# Fitting a nanobody to a nucleotidyltransferase

The surface this nanobody covers on its target, a nucleotidyltransferase, is largely hydrophobic. Helices and strands supply aliphatic and aromatic side chains, with charged residues alongside them.

Target sequence: MNWVVTGSLGFALQGVPVEPHDIDIQTDKEGAYEIERLFSEFVIKKVTFSSTEKIRSHFGALMIDGIKVEIMGDIQKKVNDEWEPPVDINRYKRFVQIEGMKIPVLDLEL

Starting nanobody: DVQLQESGGGLVQAGGSLRLSCAASGSLLSFLIIGWWRQAPGKEREFVARILLGIFRTLADSVKGRFTISIDSAENTLALQMNRLKPEDTAVYYCFAASGSEYWGQGTQVTVSS

This is the structural model for those sequences.
Amino acid sequence: MNWVVTGSLGFALQGVPVEPHDIDIQTDKEGAYEIERLFSEFVIKKVTFSSTEKIRSHFGALMIDGIKVEIMGDIQKKVNDEWEPPVDINRYKRFVQIEGMKIPVLDLEL
Amino acid sequence: DVQLQESGGGLVQAGGSLRLSCAASGSLLSFLIIGWWRQAPGKEREFVARILLGIFRTLADSVKGRFTISIDSAENTLALQMNRLKPEDTAVYYCFAASGSEYWGQGTQVTVSS
């Protein structure tokens, strides 16, 4: 499965001085539904296609130990009144080493 | 695809310690869930400890304060340090990993004598 941590935790893992409270996960559509299945006991919002004026994705949410985890599959943003293709997380993935673990994050220097 | 192999089980007296290890044929660092489950004779398999999203370490209430879960990056192994063991900890201990697909080890026996 192809996934990355993004949002404030992704920034903090890459050295930005921010205090993360939530975890944001970007993946593809299939990954979003697999995460929902695998973490089904923690689901607070089932994965479904969701859209605002500027951002759309296959969106869901988990609650783990009081911490919200948001999942975005095939996230797209609208630029110049047109939806761009889903963000290519493979192209912008990097790894951060913590306690012997390599955590995939979305590169800050996009 | 991924193969998991547990080691470090055995016989120990109550109050003693054991350290379990789980080796993986692929990188443990890429799993959404990695952890330990156990099954005592005549009981269902139960959760012991896990690392979620590489960040959250959670333990079953029955082992909090006694067990510690960790990853050894140099050896690419998942470890369970078990201290102050009780006869109730007697079970087969399974390594588990998931990242879309779910993988189980063959299990290692832990026996705690009174």

Numbering runs sequentially along each chain, without an antibody scheme. The binder's loops divide the work: Leu32 in CDR1 sits against target Trp3, Ile35 and Leu38, CDR2 covers target Phe39 and Ile64, and Glu102 in CDR3 pairs with target Arg37.

All structures and outcomes here are computed predictions, unverified by measurement. Each round edits the current lead, the best binder so far, and only improvements carry forward.

## Round 1: leucine 29 to aspartate, isoleucine 33 to leucine, glutamate 102 to aspartate

What do a new charge and two conservative swaps do?

Prediction: The modelled interface improves greatly, making this the current lead. Asp29 keeps contact with target Lys102 but leaves Met101, while Leu33 retains its partners. Asp102 preserves the salt bridge to target Arg37, despite nearing the like-charged Glu34. Framework Ser73 gains a backbone hydrogen bond with target Gly100. No single edit can take the credit.

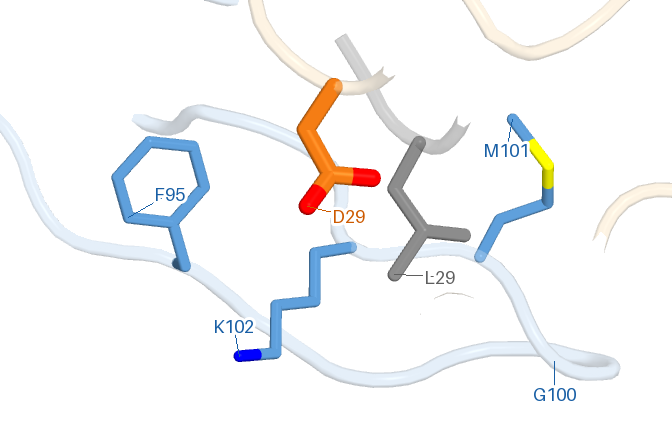
Leucine 29 to aspartate near target Met101 and Lys102, with the old side chain gray, the new one orange and target residues blue. In every panel, a dashed line is a polar contact in that particular model; some don't hold up in repeat predictions, and the text doesn't count them.

## Round 2: aspartate 29 to asparagine, isoleucine 55 to leucine, serine 99 to glycine

How does one small edit in each loop fare?

Prediction: Predicted affinity is higher, and all three edits carry forward. Leu55 reaches target Ile103 as well as Ile23, perhaps because its branching suits these hydrophobic strands. Asn29 stays against target Lys102, Gly99 only grazes the surface, and binder Ser30 gains a backbone hydrogen bond with target Met1.

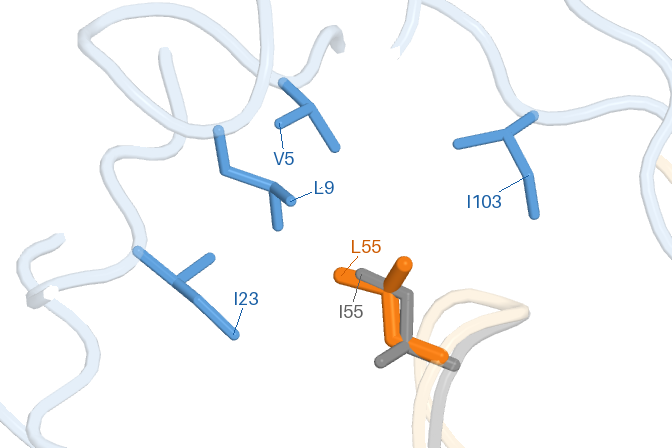
Isoleucine 55 to leucine near target Ile23 and Ile103.

## Round 3: leucine 53 to tryptophan, glycine 54 to valine

What happens with a bulkier CDR2?

Prediction: The modelled interface deteriorates sharply. Trp53 extends beyond target Trp3 and Phe39 to further hydrophobic residues, and Val54 presses on target Met101 and Ile103. However, binder Ser30 loses its backbone bond and Leu55 leaves target Ile23, suggesting that the bulk displaces other parts of the binder.

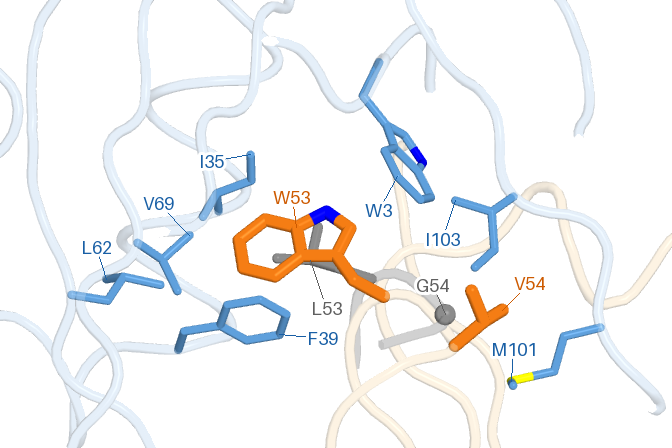
Leucine 53 to tryptophan and glycine 54 to valine near target Trp3, Phe39 and Met101.

## Round 4: glycine 99 to serine, aspartate 102 to serine

How do two serines affect CDR3?

Prediction: The pair is predicted to be strongly deleterious. Ser99 rests on target Met1, but Ser102 gives up the salt bridge to target Arg37, and two backbone hydrogen bonds disappear elsewhere. Losing the charge pair is one plausible cause.

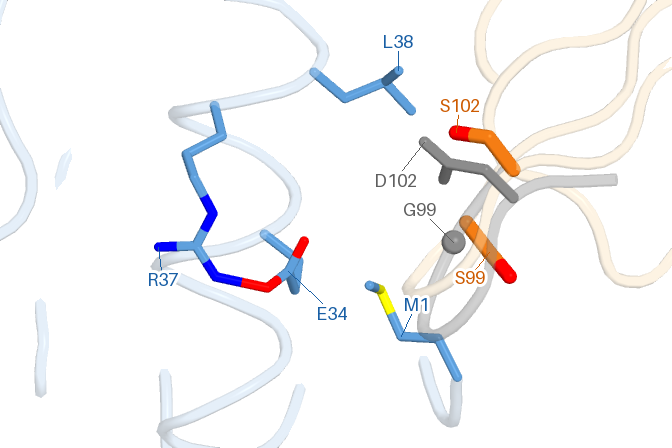
Glycine 99 to serine and aspartate 102 to serine near target Met1 and Arg37.

## Round 5: asparagine 29 to phenylalanine, leucine 55 to isoleucine, alanine 98 to threonine

What follows from an aromatic ring and two beta-branched residues?

Prediction: Predicted affinity is much lower. Phe29 adds contact with target Met101 and Thr98 stays on target Leu38, but Ile55 only skims target Ile23 and Ile103. Binder Ser30 and Ser73 each lose a hydrogen bond, so the overall fit may be looser.

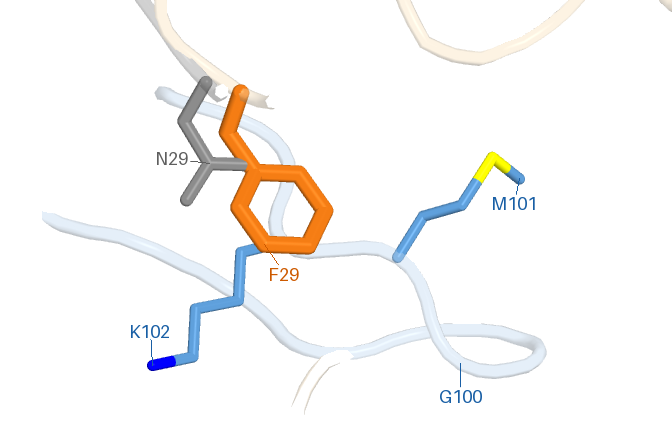
Asparagine 29 to phenylalanine near target Met101 and Lys102.

## Round 6: phenylalanine 31 to isoleucine, leucine 33 to asparagine, glycine 99 to serine

Does a more polar combination suit this surface?

Prediction: The modelled interface deteriorates markedly. Leu33 lies against target Phe39, whereas Asn33 finds no stable partner, probably because an amide matches that greasy surface poorly. Binder positions 31 and 99 make only glancing contact before and after.

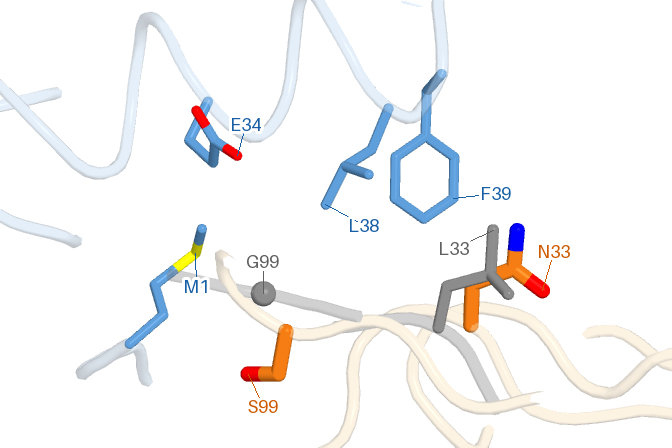
Glycine 99 to serine and leucine 33 to asparagine near target Met1, Leu38 and Phe39.

## Round 7: serine 30 to phenylalanine, phenylalanine 31 to valine, leucine 53 to aspartate

What if CDR1 is reshaped and CDR2 gains an acid?

Prediction: Predicted affinity falls steeply, and the binder cannot be placed reliably. New contacts are therefore unknown. Burying a charge where Leu53 meets target Trp3 and Phe39 would likely be costly, though the CDR1 edits may also contribute.

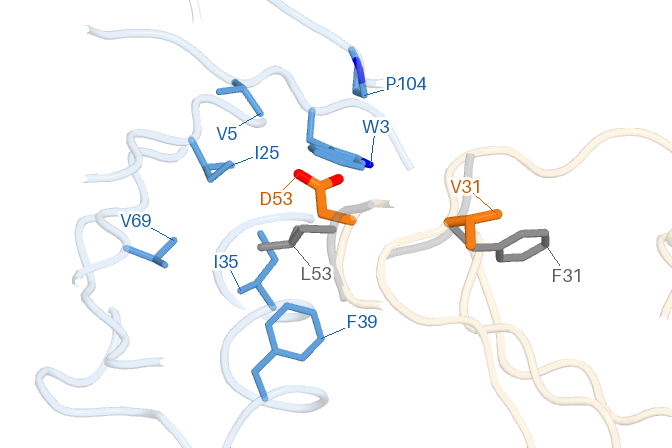
Leucine 53 to aspartate and phenylalanine 31 to valine, overlaid on the current lead's pose near target Trp3 and Phe39.

## Round 8: leucine 55 to tyrosine

How does an aromatic residue do at this CDR2 position?

Prediction: This edit alone is predicted to be highly deleterious. Leucine nestles against target Ile23 and Ile103, while tyrosine makes no lasting contact. Its rigid ring and hydroxyl seem ill suited to this aliphatic patch.

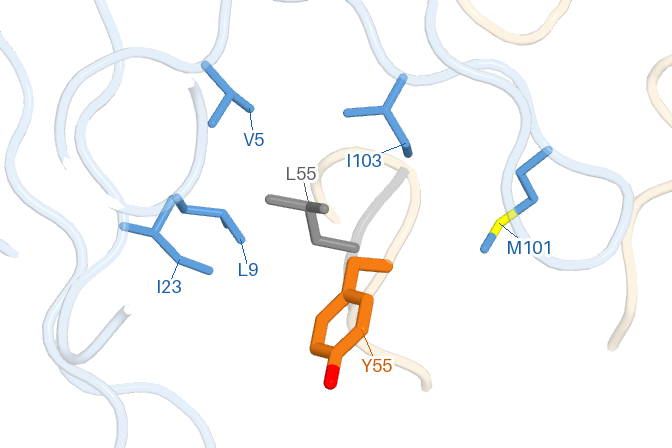
Leucine 55 to tyrosine near target Leu9, Ile23 and Ile103.

## Round 9: serine 30 to aspartate, glycine 100 to serine

What comes of enlarging two small loop residues?

Prediction: Predicted affinity is lower. Asp30 keeps the backbone bond to target Met1, but Ser100 loses glycine's backbone bond to target Glu34. Glycine may permit a CDR3 shape that serine disfavors.

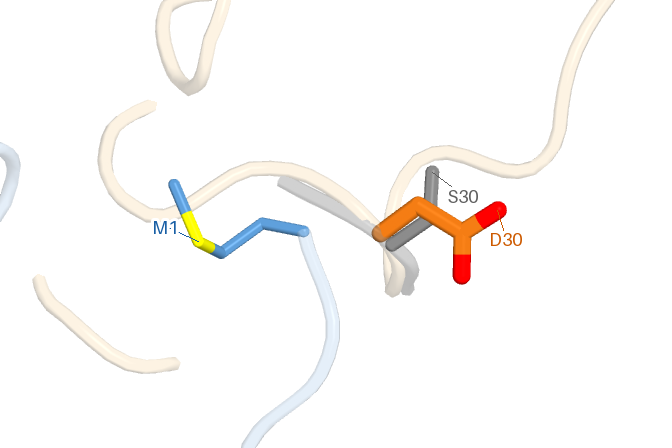
Serine 30 to aspartate beside target Met1.

## Round 10: leucine 32 to asparagine, glycine 54 to threonine

How do polar groups fare in CDR1 and CDR2?

Prediction: The modelled interface deteriorates substantially. Asn32 hydrogen bonds to target Trp3 and Glu34 but gives up leucine's contacts with Met1 and Ile35. Thr54 leans on target Trp3. The new bonds may not repay the lost hydrophobic burial, or position 54 may need glycine.

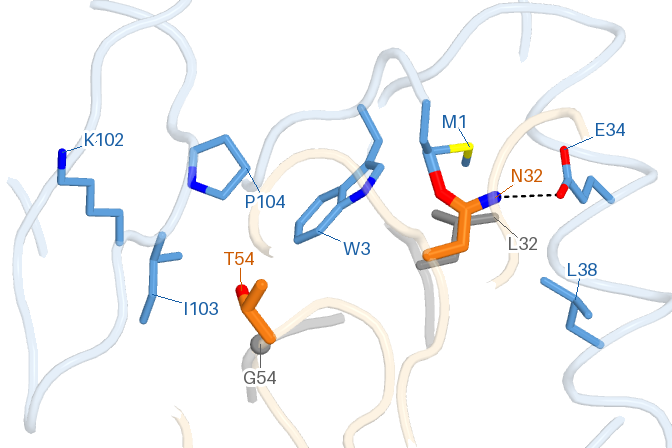
Leucine 32 to asparagine and glycine 54 to threonine near target Trp3, Glu34 and Leu38.

## Round 11: phenylalanine 31 to threonine

What does removing CDR1's aromatic ring do?

Prediction: Predicted affinity is far lower. Both residues merely brush target Trp3, so direct contacts do not explain it. Binder Ser30, Leu32 and Leu55 all lose contacts, suggesting that the ring supports the loops' arrangement.

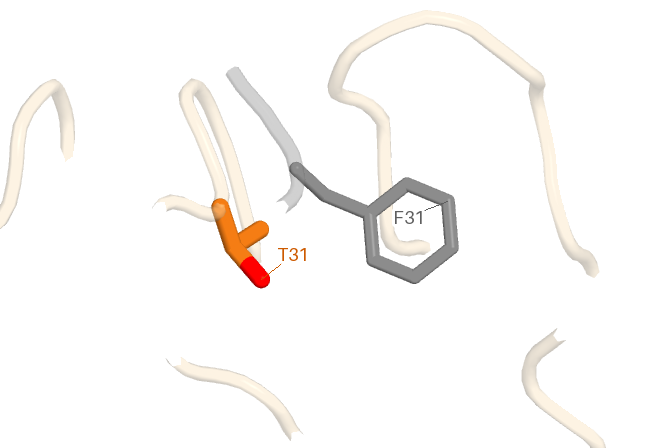
Phenylalanine 31 to threonine, with no target residue near enough to draw.

## Round 12: threonine 58 to glutamine

Does a longer polar side chain matter in CDR2?

Prediction: The edit is predicted to be beneficial and joins the current lead. Threonine has no regular partner, whereas glutamine hydrogen bonds to target Asp65, presumably thanks to its reach. Binder Leu32, Leu52 and Phe56 also gain contact with target Phe39, Ile64 and Asp65, respectively.

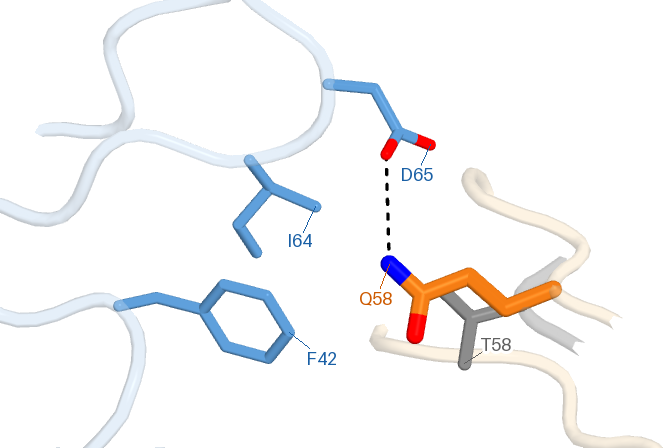
Threonine 58 to glutamine near target Ile64 and Asp65.

## Round 13: asparagine 29 to leucine, glutamine 58 to threonine, glycine 100 to arginine

What happens when threonine returns alongside two other edits?

Prediction: The modelled interface deteriorates severely. Arg100 forms a salt bridge with target Glu30, but the edited positions lose their hydrogen bonds to target Lys102, Asp65 and Glu34. The packing that arrives with Gln58 also vanishes, so the new charge pair apparently cannot compensate.

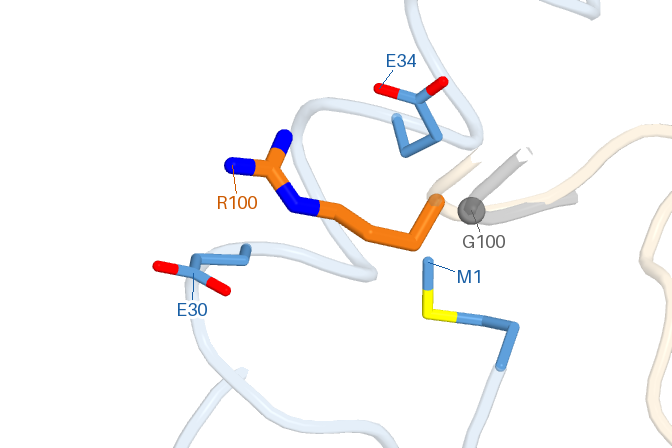
Glycine 100 to arginine near target Glu30 and Glu34.

## Round 14: arginine 50 to tyrosine, leucine 52 to lysine, glycine 99 to alanine

Can a positive charge move along CDR2?

Prediction: The combination is predicted to be very deleterious. Tyr50 loses the salt bridge to target Glu41, and Lys52 keeps target Phe39 and Phe42 but leaves Ile64. Ala99 remains peripheral, while binder Gln58 loses its hydrogen bond. The charge seems poorly placed among hydrophobic neighbors.

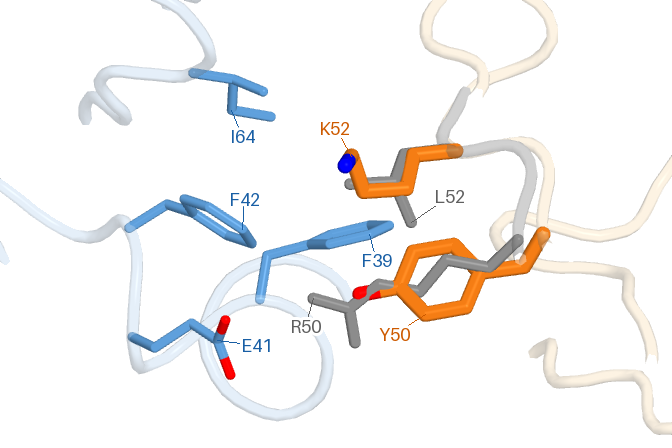
Leucine 52 to lysine and arginine 50 to tyrosine near target Glu41, Phe42 and Ile64.

## Round 15: arginine 57 to valine

What does removing another CDR2 charge do?

Prediction: Predicted affinity is about unchanged, and the current lead keeps arginine. Arg57 only grazes target Asp65, Glu99 and Met101, and valine grazes just Asp65, so there appears to be little to lose.

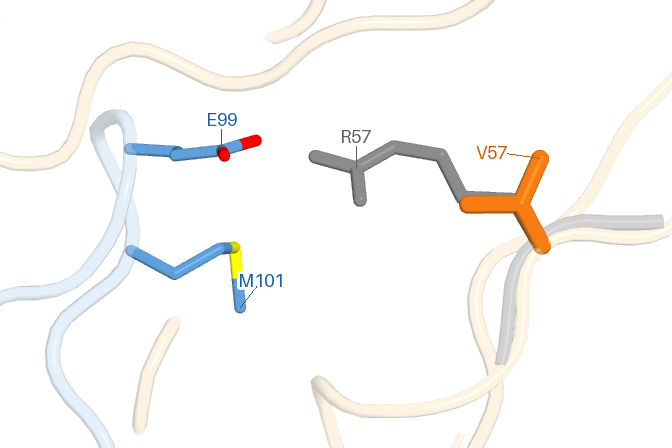
Arginine 57 to valine near target Glu99 and Met101.

## Round 16: serine 30 to alanine

Does this CDR1 hydroxyl matter?

Prediction: The edit is predicted to be roughly neutral, so serine stays. In the current lead, Ser30's backbone bonds to target Trp3, whereas Ala30's bonds to target Met1. Neither interaction uses the side chain, which may explain the tolerance.

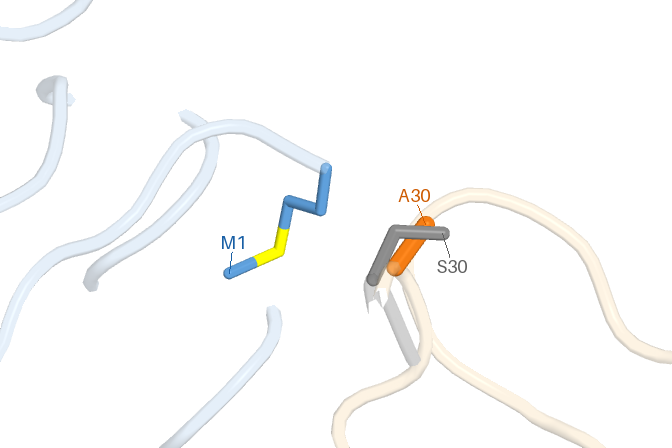
Serine 30 to alanine beside target Met1.

## Round 17: leucine 53 to tyrosine, glycine 54 to arginine, phenylalanine 56 to arginine

How does CDR2 respond to a tyrosine and two arginines?

Prediction: Predicted affinity drops sharply, and no dependable binding pose emerges. Phe56 normally covers target Ile23, Ile64, Ile67 and Val69, an unlikely home for a charge, although any of the edits could be responsible.

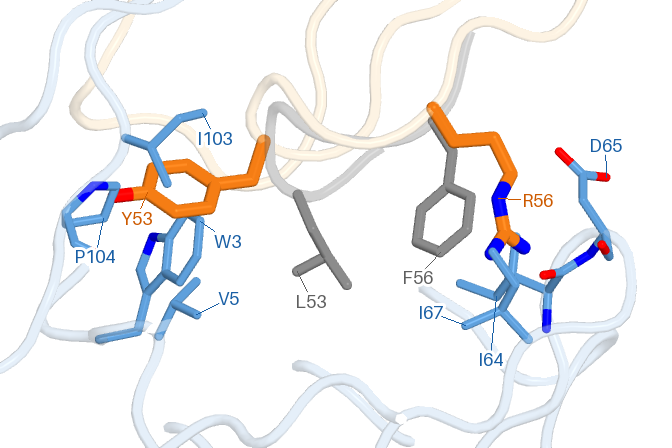
Leucine 53 to tyrosine and phenylalanine 56 to arginine, overlaid on the current lead's pose near target Trp3, Ile64 and Ile67.

## Round 18: asparagine 29 to aspartate, leucine 53 to phenylalanine

What do an acid in CDR1 and a phenyl ring in CDR2 do?

Prediction: The modelled interface improves, and both edits carry forward. Where Leu53 rests on target Phe39, Phe53 also reaches Trp3, Ile25, Ile35, Leu62, Ile64 and Val69. Asp29 stays against target Lys102 but loses the hydrogen bond to its backbone. Fuller hydrophobic packing is a plausible, though unisolated, cause. Tryptophan makes similar contacts in round 3, where its size or the accompanying Val54 may be the obstacle.

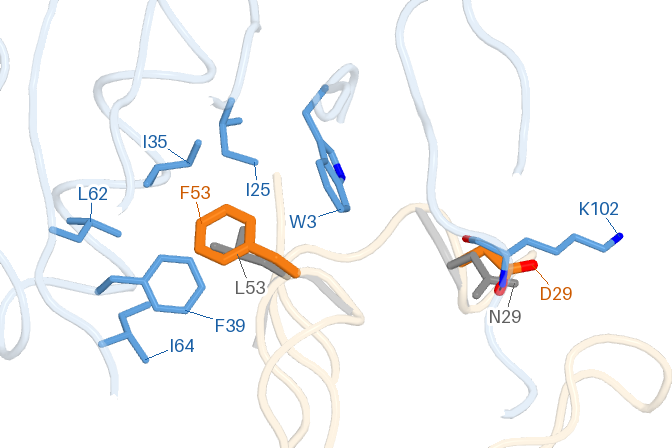
Leucine 53 to phenylalanine and asparagine 29 to aspartate near target Trp3, Phe39, Leu62 and Lys102.

## Round 19: phenylalanine 31 to leucine, arginine 50 to tyrosine, glycine 54 to arginine

What if CDR1 loses its ring while an arginine relocates?

Prediction: Predicted affinity is much lower, and the current lead stands. Arg54 bonds to the backbone of target Lys102, and binder Asp29 gains a salt bridge with that lysine. These gains appear outweighed as Tyr50 forfeits the bridge to target Glu41 and binder Leu52 leaves target Ile64. Leu31 still only brushes target Trp3.

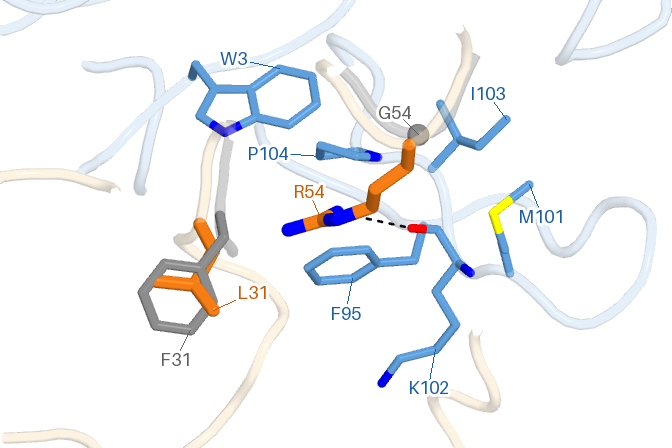
Glycine 54 to arginine and phenylalanine 31 to leucine near target Trp3, Lys102 and Pro104.

## The resulting design

The best design comes from round 18, with predicted affinity far above the start and a confidently modelled interface. Its changed residues are Asp29, Leu33, Phe53, Leu55, Gln58, Gly99 and Asp102.

Final sequence: DVQLQESGGGLVQAGGSLRLSCAASGSLDSFLLIGWWRQAPGKEREFVARILFGLFRQLADSVKGRFTISIDSAENTLALQMNRLKPEDTAVYYCFAAGGSDYWGQGTQVTVSS

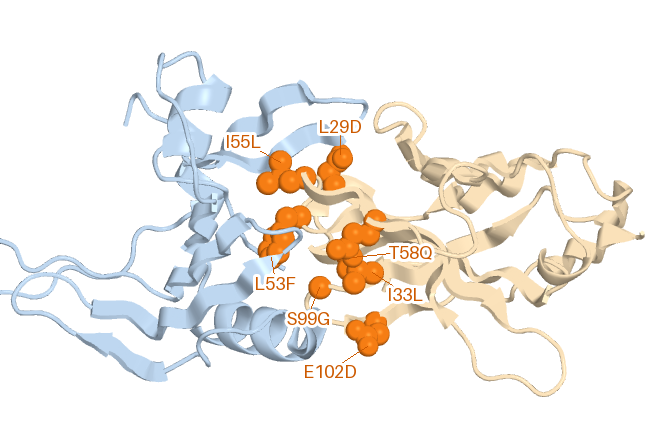
The whole final complex, with the target pale blue, the binder pale orange and side chains that differ from the start as orange spheres.

## What this target wants from a binder

The predictions favor a hydrophobic center: binder leucines 32, 33 and 52 around target Phe39, Phe53 between the target's helix and strands, and Phe56 over target Ile64 and Val69. Shape matters too, with leucine preferred to tyrosine at binder position 55.

Around that center, they favor matched polar partners: binder Arg50 with target Glu41, Gln58 with target Asp65, and an acid at 102 with target Arg37. They also favor keeping binder Phe31 and, less certainly, glycines 54, 99 and 100, possibly for loop shape. Binder positions 30 and 57 tolerate alanine and valine, respectively.

The predictions argue against putting charged or polar side chains in the hydrophobic center, removing the salt bridges to target Arg37 and Glu41, or adding bulk that gains local contacts at the expense of the surrounding fit.